Interviewer: What surface does this nanobody cover on its target, an AMP-binding protein from Chitinophaga sp. GbtcB8?

The target, possibly one domain of the protein: MLTYRQLDEHANRLAHYLQTKYSVGNGVLVGIFQERSEWQVISILGIMKAGAAYVPVDPAYPQERIRYILSDSDLRVLLDEAALSQFREELADYPVTALPRTLQPD

The starting binder: QVKLQESGGGLVQPGESLTLSCAVSVRTFPNFVYGWYRQAPGKQREMVASITGGGSTNYLDSVKGRFTVSRDNTKNTVKLQMNSLKPEDTAIYYCNAGYDSRGVDLDYWGQGTQVTVSS

Predicted structure:
Amino acid sequence: MLTYRQLDEHANRLAHYLQTKYSVGNGVLVGIFQERSEWQVISILGIMKAGAAYVPVDPAYPQERIRYILSDSDLRVLLDEAALSQFREELADYPVTALPRTLQPD
Amino acid sequence: QVKLQESGGGLVQPGESLTLSCAVSVRTFPNFVYGWYRQAPGKQREMVASITGGGSTNYLDSVKGRFTVSRDNTKNTVKLQMNSLKPEDTAIYYCNAGYDSRGVDLDYWGQGTQVTVSS
Repeated sequence: MLTYRQLDEHANRLAHYLQTKYSVGNGVLVGIFQERSEWQVISILGIMKAGAAYVPVDPAYPQERIRYILSDSDLRVLLDEAALSQFREELADYPVTALPRTLQPD
Repeated sequence: QVKLQESGGGLVQPGESLTLSCAVSVRTFPNFVYGWYRQAPGKQREMVASITGGGSTNYLDSVKGRFTVSRDNTKNTVKLQMNSLKPEDTAIYYCNAGYDSRGVDLDYWGQGTQVTVSS
């Protein structure tokens, strides 16, 4: 079980990761294609902290609906299980501190 | 919709090099596994090289050591460096983007670019 501080720190790291790796920021959409977990919460927070919006893709949807969403969306990146695994391998490379306020959308 | 556009094909002499490039359109995301496939007349399309989101590569045995696949997720491009080209490498080369997770699959192909190595 992660503490609130740990969730916030992971979300800050994810925000930095998204900005650095994928140029995620204001006006960008990031998909979330994950089972429920603390990492889903971290993903939502990290995307918002990066100044972007998230698009949930529920694994319980019919596969054709998921396929349509993924094929017709303007997603910069999809945070699925493979993407999370890659991020966790690089976790220590990113700061736990929040992004500068001047870069965050109002 | 994902669109793939190959470039860099042409006519070359044996032993020469070519670099193929695949530009992925504005809806590209880095989660795809990209591949280069080729098809010679009268033959089945075969995988030549692939690269995952994490950077893992796989190659057809006959091109190992000669071909190198790479990807640049910031420029949304995939490249195939082809060195020491042989007449048997003559084919139409296709860029492919595939995604397969949790029973959901997406599969996109470019129109192909001709590579001809003189005999």

Designer: A patch of helix and loops, where the target's hydrophobic F33, I66, L70 and L78 lie among charged E35, R67, D74 and D80. Binder loops CDR1 (around position 30) and CDR3 (around 103) cover it, numbering each chain sequentially. All structures and binding outcomes here are computed predictions, not observations. Each mutant is made from, and compared with, the best design so far, the template.

Interviewer: What about R27Y, R102T and D105N?

Designer: Binder R27 and R102 form salt bridges with target D74 and E35, and D105's backbone hydrogen-bonds to target R67. The modelled interaction gets weaker. No reliable pose emerges, but losing the charge pairs may contribute.

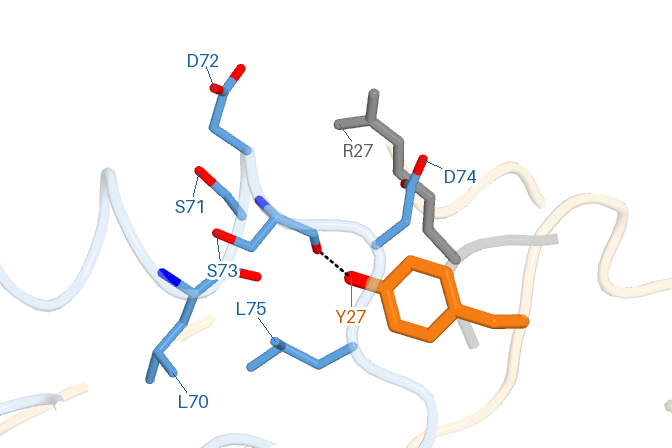
R27Y near target D74, with the old side chain gray, the new orange and target residues blue. These views use one predicted model apiece and draw its polar contacts as dashes; some don't hold up in repeat predictions, and the text doesn't count them.

Interviewer: And R27Y with R102K and L106G?

Designer: Besides those arginines, this alters the leucine resting on target R67 and L70. It is predicted to diminish binding greatly. The placement is uncertain; lysine keeps the charge, but glycine presumably cannot replace leucine's packing.

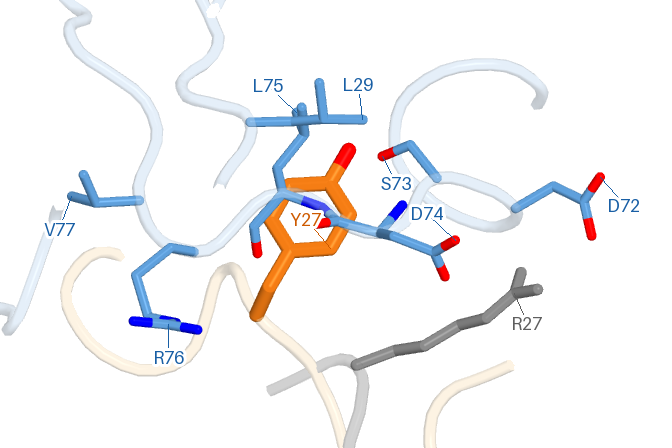
R27Y overlaid on the template's pose, near target D74 and R76.

Interviewer: What do P30M, N31K and G103D do?

Designer: The proline contacts target Y22 and V77, the asparagine hydrogen-bonds to target D80 and L78's backbone, and the glycine grazes target Q63 and R67. The modelled interaction gets much weaker. Without a dependable pose, lost hydrogen bonds are only one possible cause.

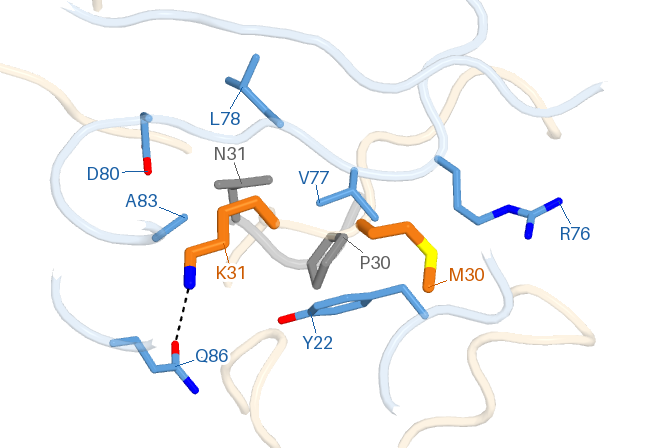
N31K and P30M near target Y22, V77, L78 and D80.

Interviewer: Y108S alone?

Designer: This CDR3 tyrosine only brushes target S71. The change is predicted to diminish binding. The pose becomes uncertain, which so light a contact doesn't explain.

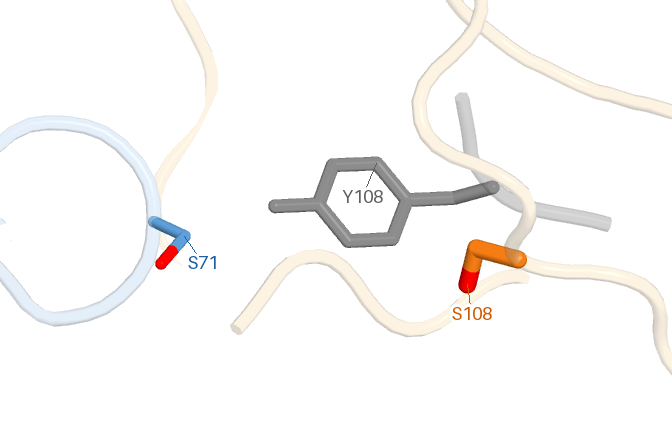
Y108S overlaid on the template's pose, beside target S71.

Interviewer: How about L106I?

Designer: The leucine lies against target R67 and L70. The modelled interaction stays about the same, so the template stands. Isoleucine reaches the same residues, suggesting that similar hydrophobic bulk suffices.

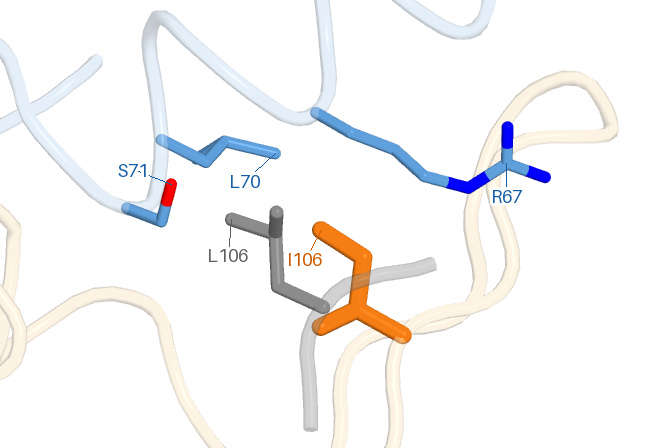
L106I beside target R67, L70 and S71.

Interviewer: And V104T with L106N?

Designer: The valine nestles against target Q63, I66 and R67, near that leucine. Here the modelled interaction gets far weaker. There is no trustworthy pose, but polar groups probably suit this greasy stretch poorly.

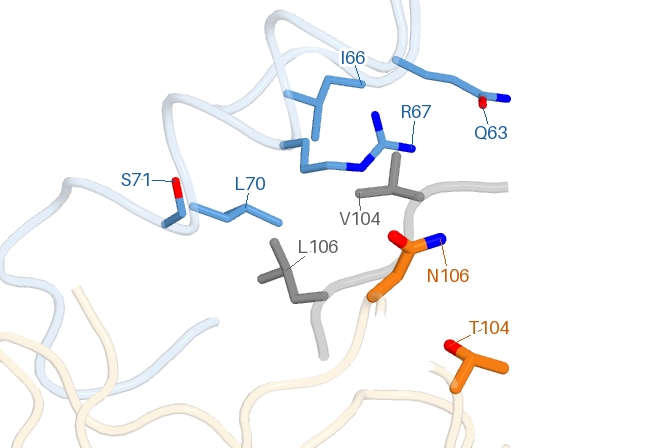
V104T and L106N overlaid on the template's pose, near target I66, R67 and L70.

Interviewer: What happens with Y99Q?

Designer: This CDR3 tyrosine covers target L70 and L78 and hydrogen-bonds to target D80. Replacing it is predicted to diminish binding sharply. The geometry is unresolved; glutamine can hydrogen-bond, but likely lacks the ring's reach and packing surface.

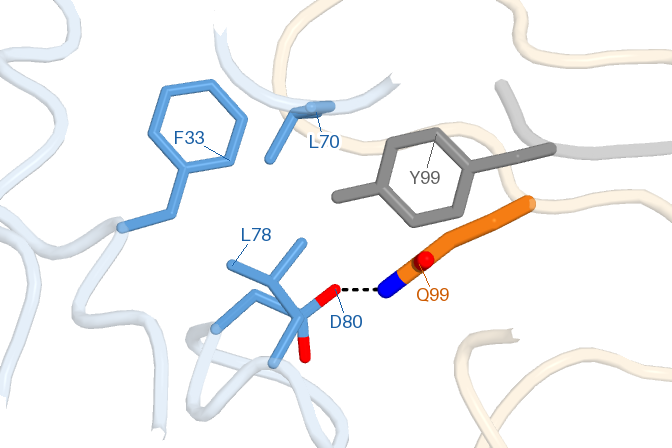
Y99Q among target F33, L70, L78 and D80.

Interviewer: N31R together with Y99D?

Designer: Both original residues contact target L78 and D80. The modelled interaction gets much weaker. No placement is convincing, though aspartate removes the ring and might repel target D80.

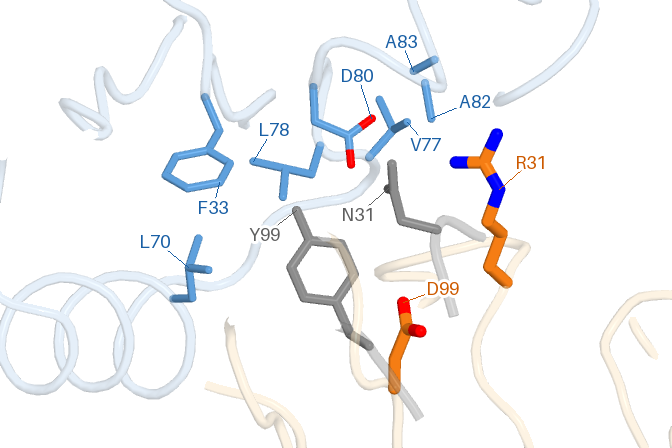
N31R and Y99D near target L70, L78 and D80.

Interviewer: What of S101D and D105L?

Designer: The serine skims target F33, and binder D105 bonds through its backbone to target R67. The pair is predicted to diminish binding greatly. The pose is unclear; a charge beside the target's phenylalanine could be costly, but neither change is isolated.

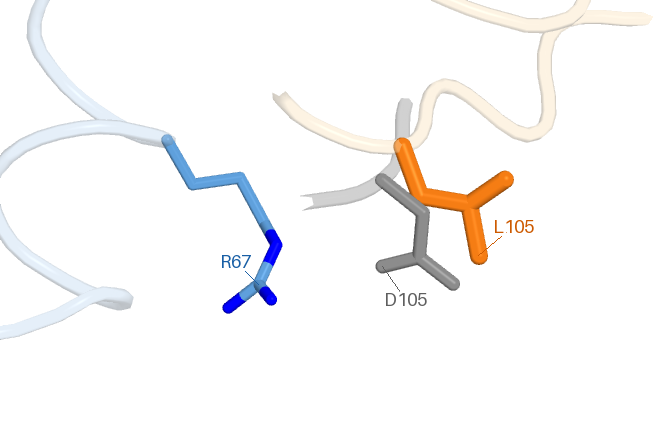
D105L overlaid on the template's pose, beside target R67.

Interviewer: And P30F, G103Y and V104I?

Designer: The proline meets target Y22 and V77, the glycine hardly reaches the target, and the valine sits on target Q63, I66 and R67. The modelled interaction gets stronger, making this the template. Binder F30 adds packing and a backbone hydrogen bond with target R76, while I104 adds target F33. Binder Y103 covers target F33, E35 and P59, hydrogen-bonding to E35, E81 and, through its own backbone, Q63. Binder Y99 and R102 lose some packing, but the larger side chains together probably fill the surface better.

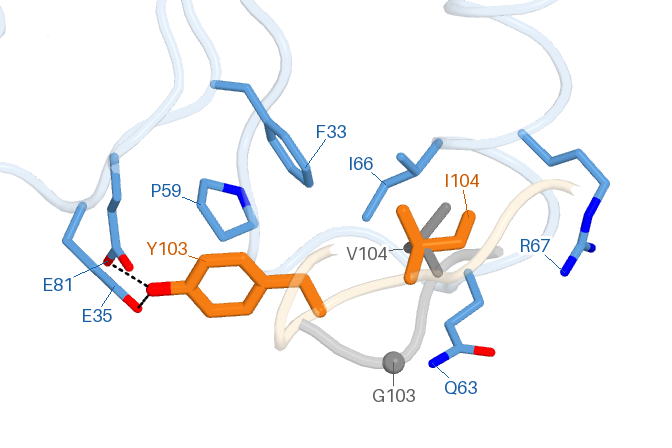
G103Y and V104I near target F33, E35, P59, I66 and E81.

Interviewer: What about G54D with D105E?

Designer: The glycine, in CDR2, has no lasting target contact, and the aspartate now only grazes target R67. This mutant is predicted to boost binding and becomes the template. Binder E105's backbone hydrogen-bonds to target R67, binder D54 finds no steady partner, and binder Q1 loses a backbone bond to target S71. That exchange doesn't clearly explain the gain.

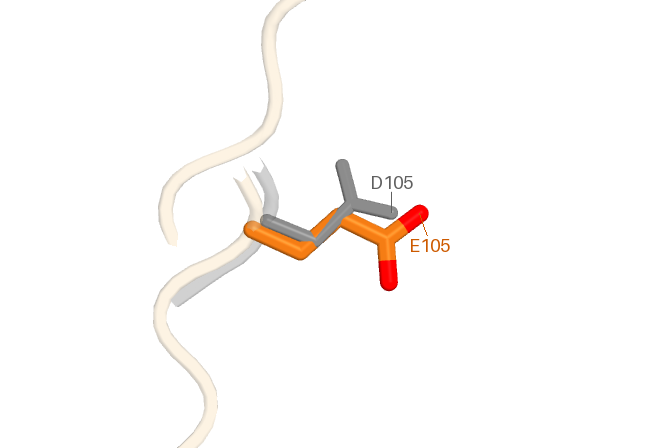
D105E, with no target residue close enough to draw.

Interviewer: I104S by itself?

Designer: The isoleucine presses against target F33, I66 and R67. The modelled interaction gets far weaker. Serine merely brushes target Q63, and the pose shifts: despite new contacts elsewhere, binder F29 leaves target L75 and L78, and binder F30 loses its backbone bond. Hydrophobic bulk here seems to hold both loops in position.

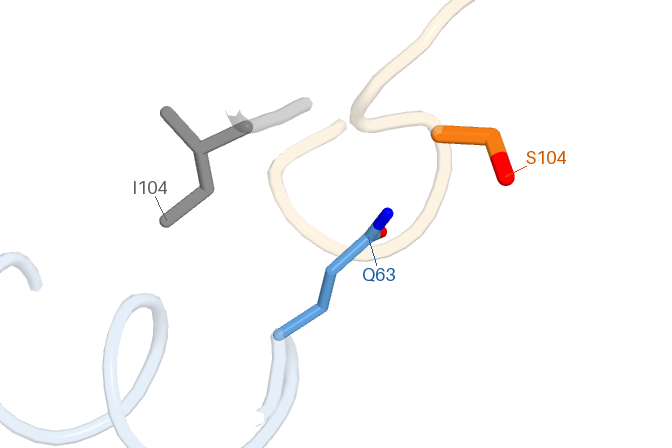
I104S near target Q63, with the old binder overlaid on the new pose.

Interviewer: How do F30M, N31W and E105D fare?

Designer: The phenylalanine contacts target Y22, R76 and V77, the asparagine bonds to target L78's backbone, and the glutamate's backbone bonds to target R67. The combination is predicted to diminish binding. Methionine keeps only target Y22, and aspartate scarcely meets target R67. Tryptophan lies on target L70, V77 and L78 and bonds to L75's backbone, but may displace binder F29, which loses its packing.

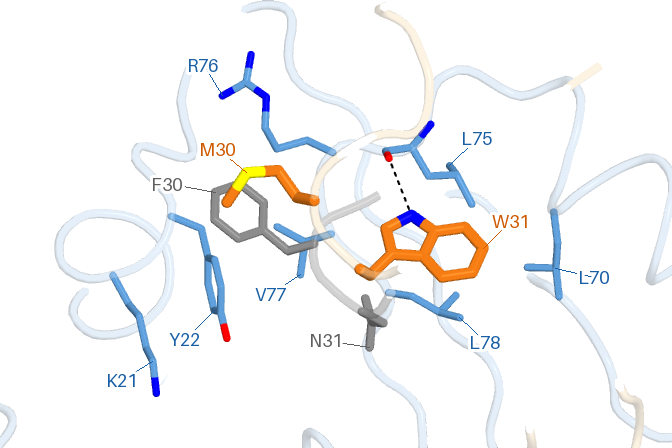
F30M and N31W near target Y22, L70, L75 and L78.

Interviewer: And R27K with L106V?

Designer: The arginine now rests on target D74, the leucine on target R67 and L70. The modelled interaction gets weaker. Lysine moves to target S71, D72 and S73, while valine misses target L70. Binder Q1 and T28 gain contacts as F29 and F30 lose some, so rearrangement of CDR1 or valine's shorter reach could be responsible.

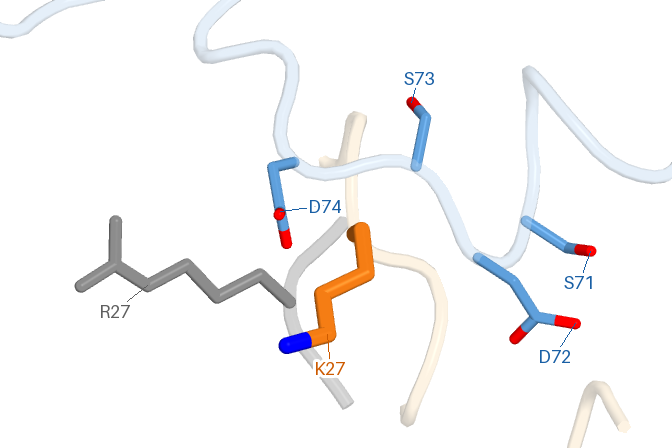
R27K near target S71, D72, S73 and D74.

Interviewer: What about N31G, Y99S and Y108H?

Designer: Binder N31 and Y99 both contact target L78, the tyrosine also bonding to target D80, while binder Y108 skims target S71. These changes are predicted to diminish binding severely. No pose is reliable; stripping side chains from around target L78 is a plausible cause.

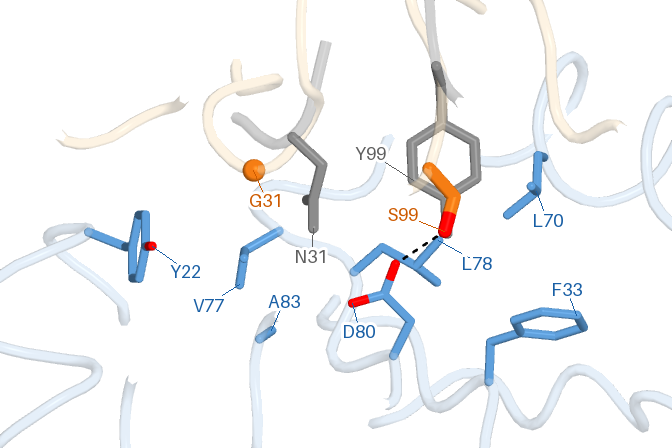
N31G and Y99S near target V77, L78 and D80.

Interviewer: Y99A, S101M and Y108R?

Designer: Binder Y99 sits on target L78 and D80, and the others lightly touch target F33 and S71. The modelled interaction gets much weaker. The new contacts are uncertain, but losing the ring at 99 fits the earlier Y99Q result.

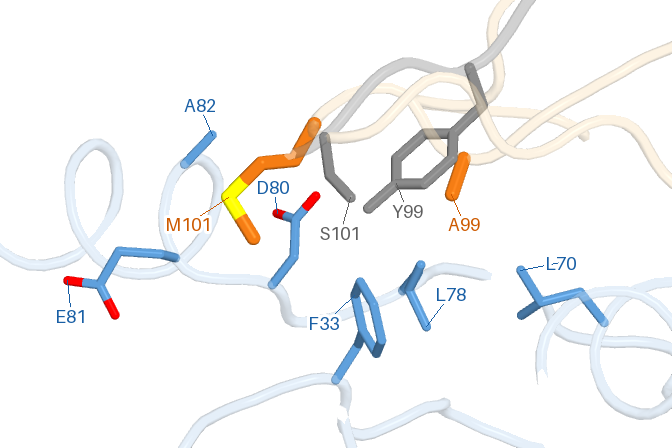
Y99A and S101M near target F33, L78 and D80.

Interviewer: And G98N?

Designer: This CDR3 glycine makes no persistent target contact. The change is predicted to boost binding and is kept. Asparagine makes none either, so contacts offer no explanation; it might influence the loop's shape.

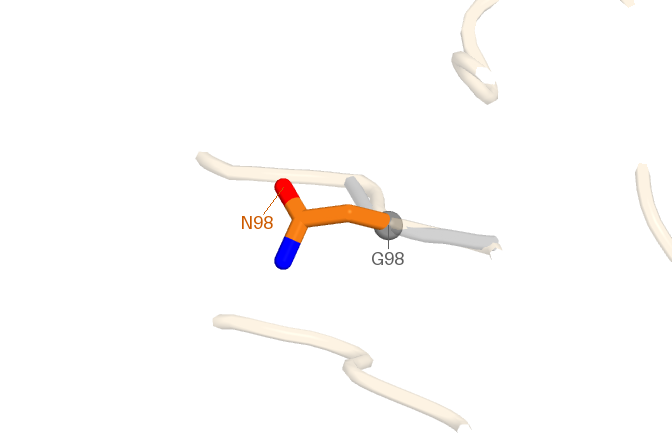
G98N, with no target residue close enough to draw.

Interviewer: Which design comes out best?

Designer: The one carrying P30F, G54D, G98N, G103Y, V104I and D105E. Its modelled interaction is far stronger than the starting binder's, with a confidently predicted interface.

Its sequence: QVKLQESGGGLVQPGESLTLSCAVSVRTFFNFVYGWYRQAPGKQREMVASITGDGSTNYLDSVKGRFTVSRDNTKNTVKLQMNSLKPEDTAIYYCNANYDSRYIELDYWGQGTQVTVSS

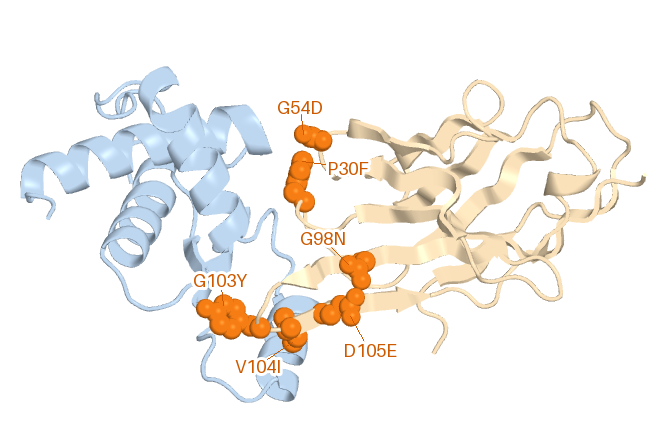
The final complex, target pale blue and binder pale orange, with side chains that differ from the start as orange spheres.

Interviewer: So what does this target want from a binder?

Designer: The predictions favor hydrophobic packing edged with hydrogen bonds. In CDR3, that means tyrosine at 99 for target L78 and D80, a branched hydrophobic residue at 104 for target F33, I66 and R67, and leucine or isoleucine at 106 for target L70. In CDR1, they favor keeping F29 and N31 against target L78. Aromatics at binder 30 and 103 extend the coverage, though their support comes from a combined change.

The predictions argue against replacing binder Y99 or Y108, or putting small or polar residues at 104 or 106. They also disfavor mutants that gain new contacts while pulling binder F29 and F30 away from target residues 75 to 78.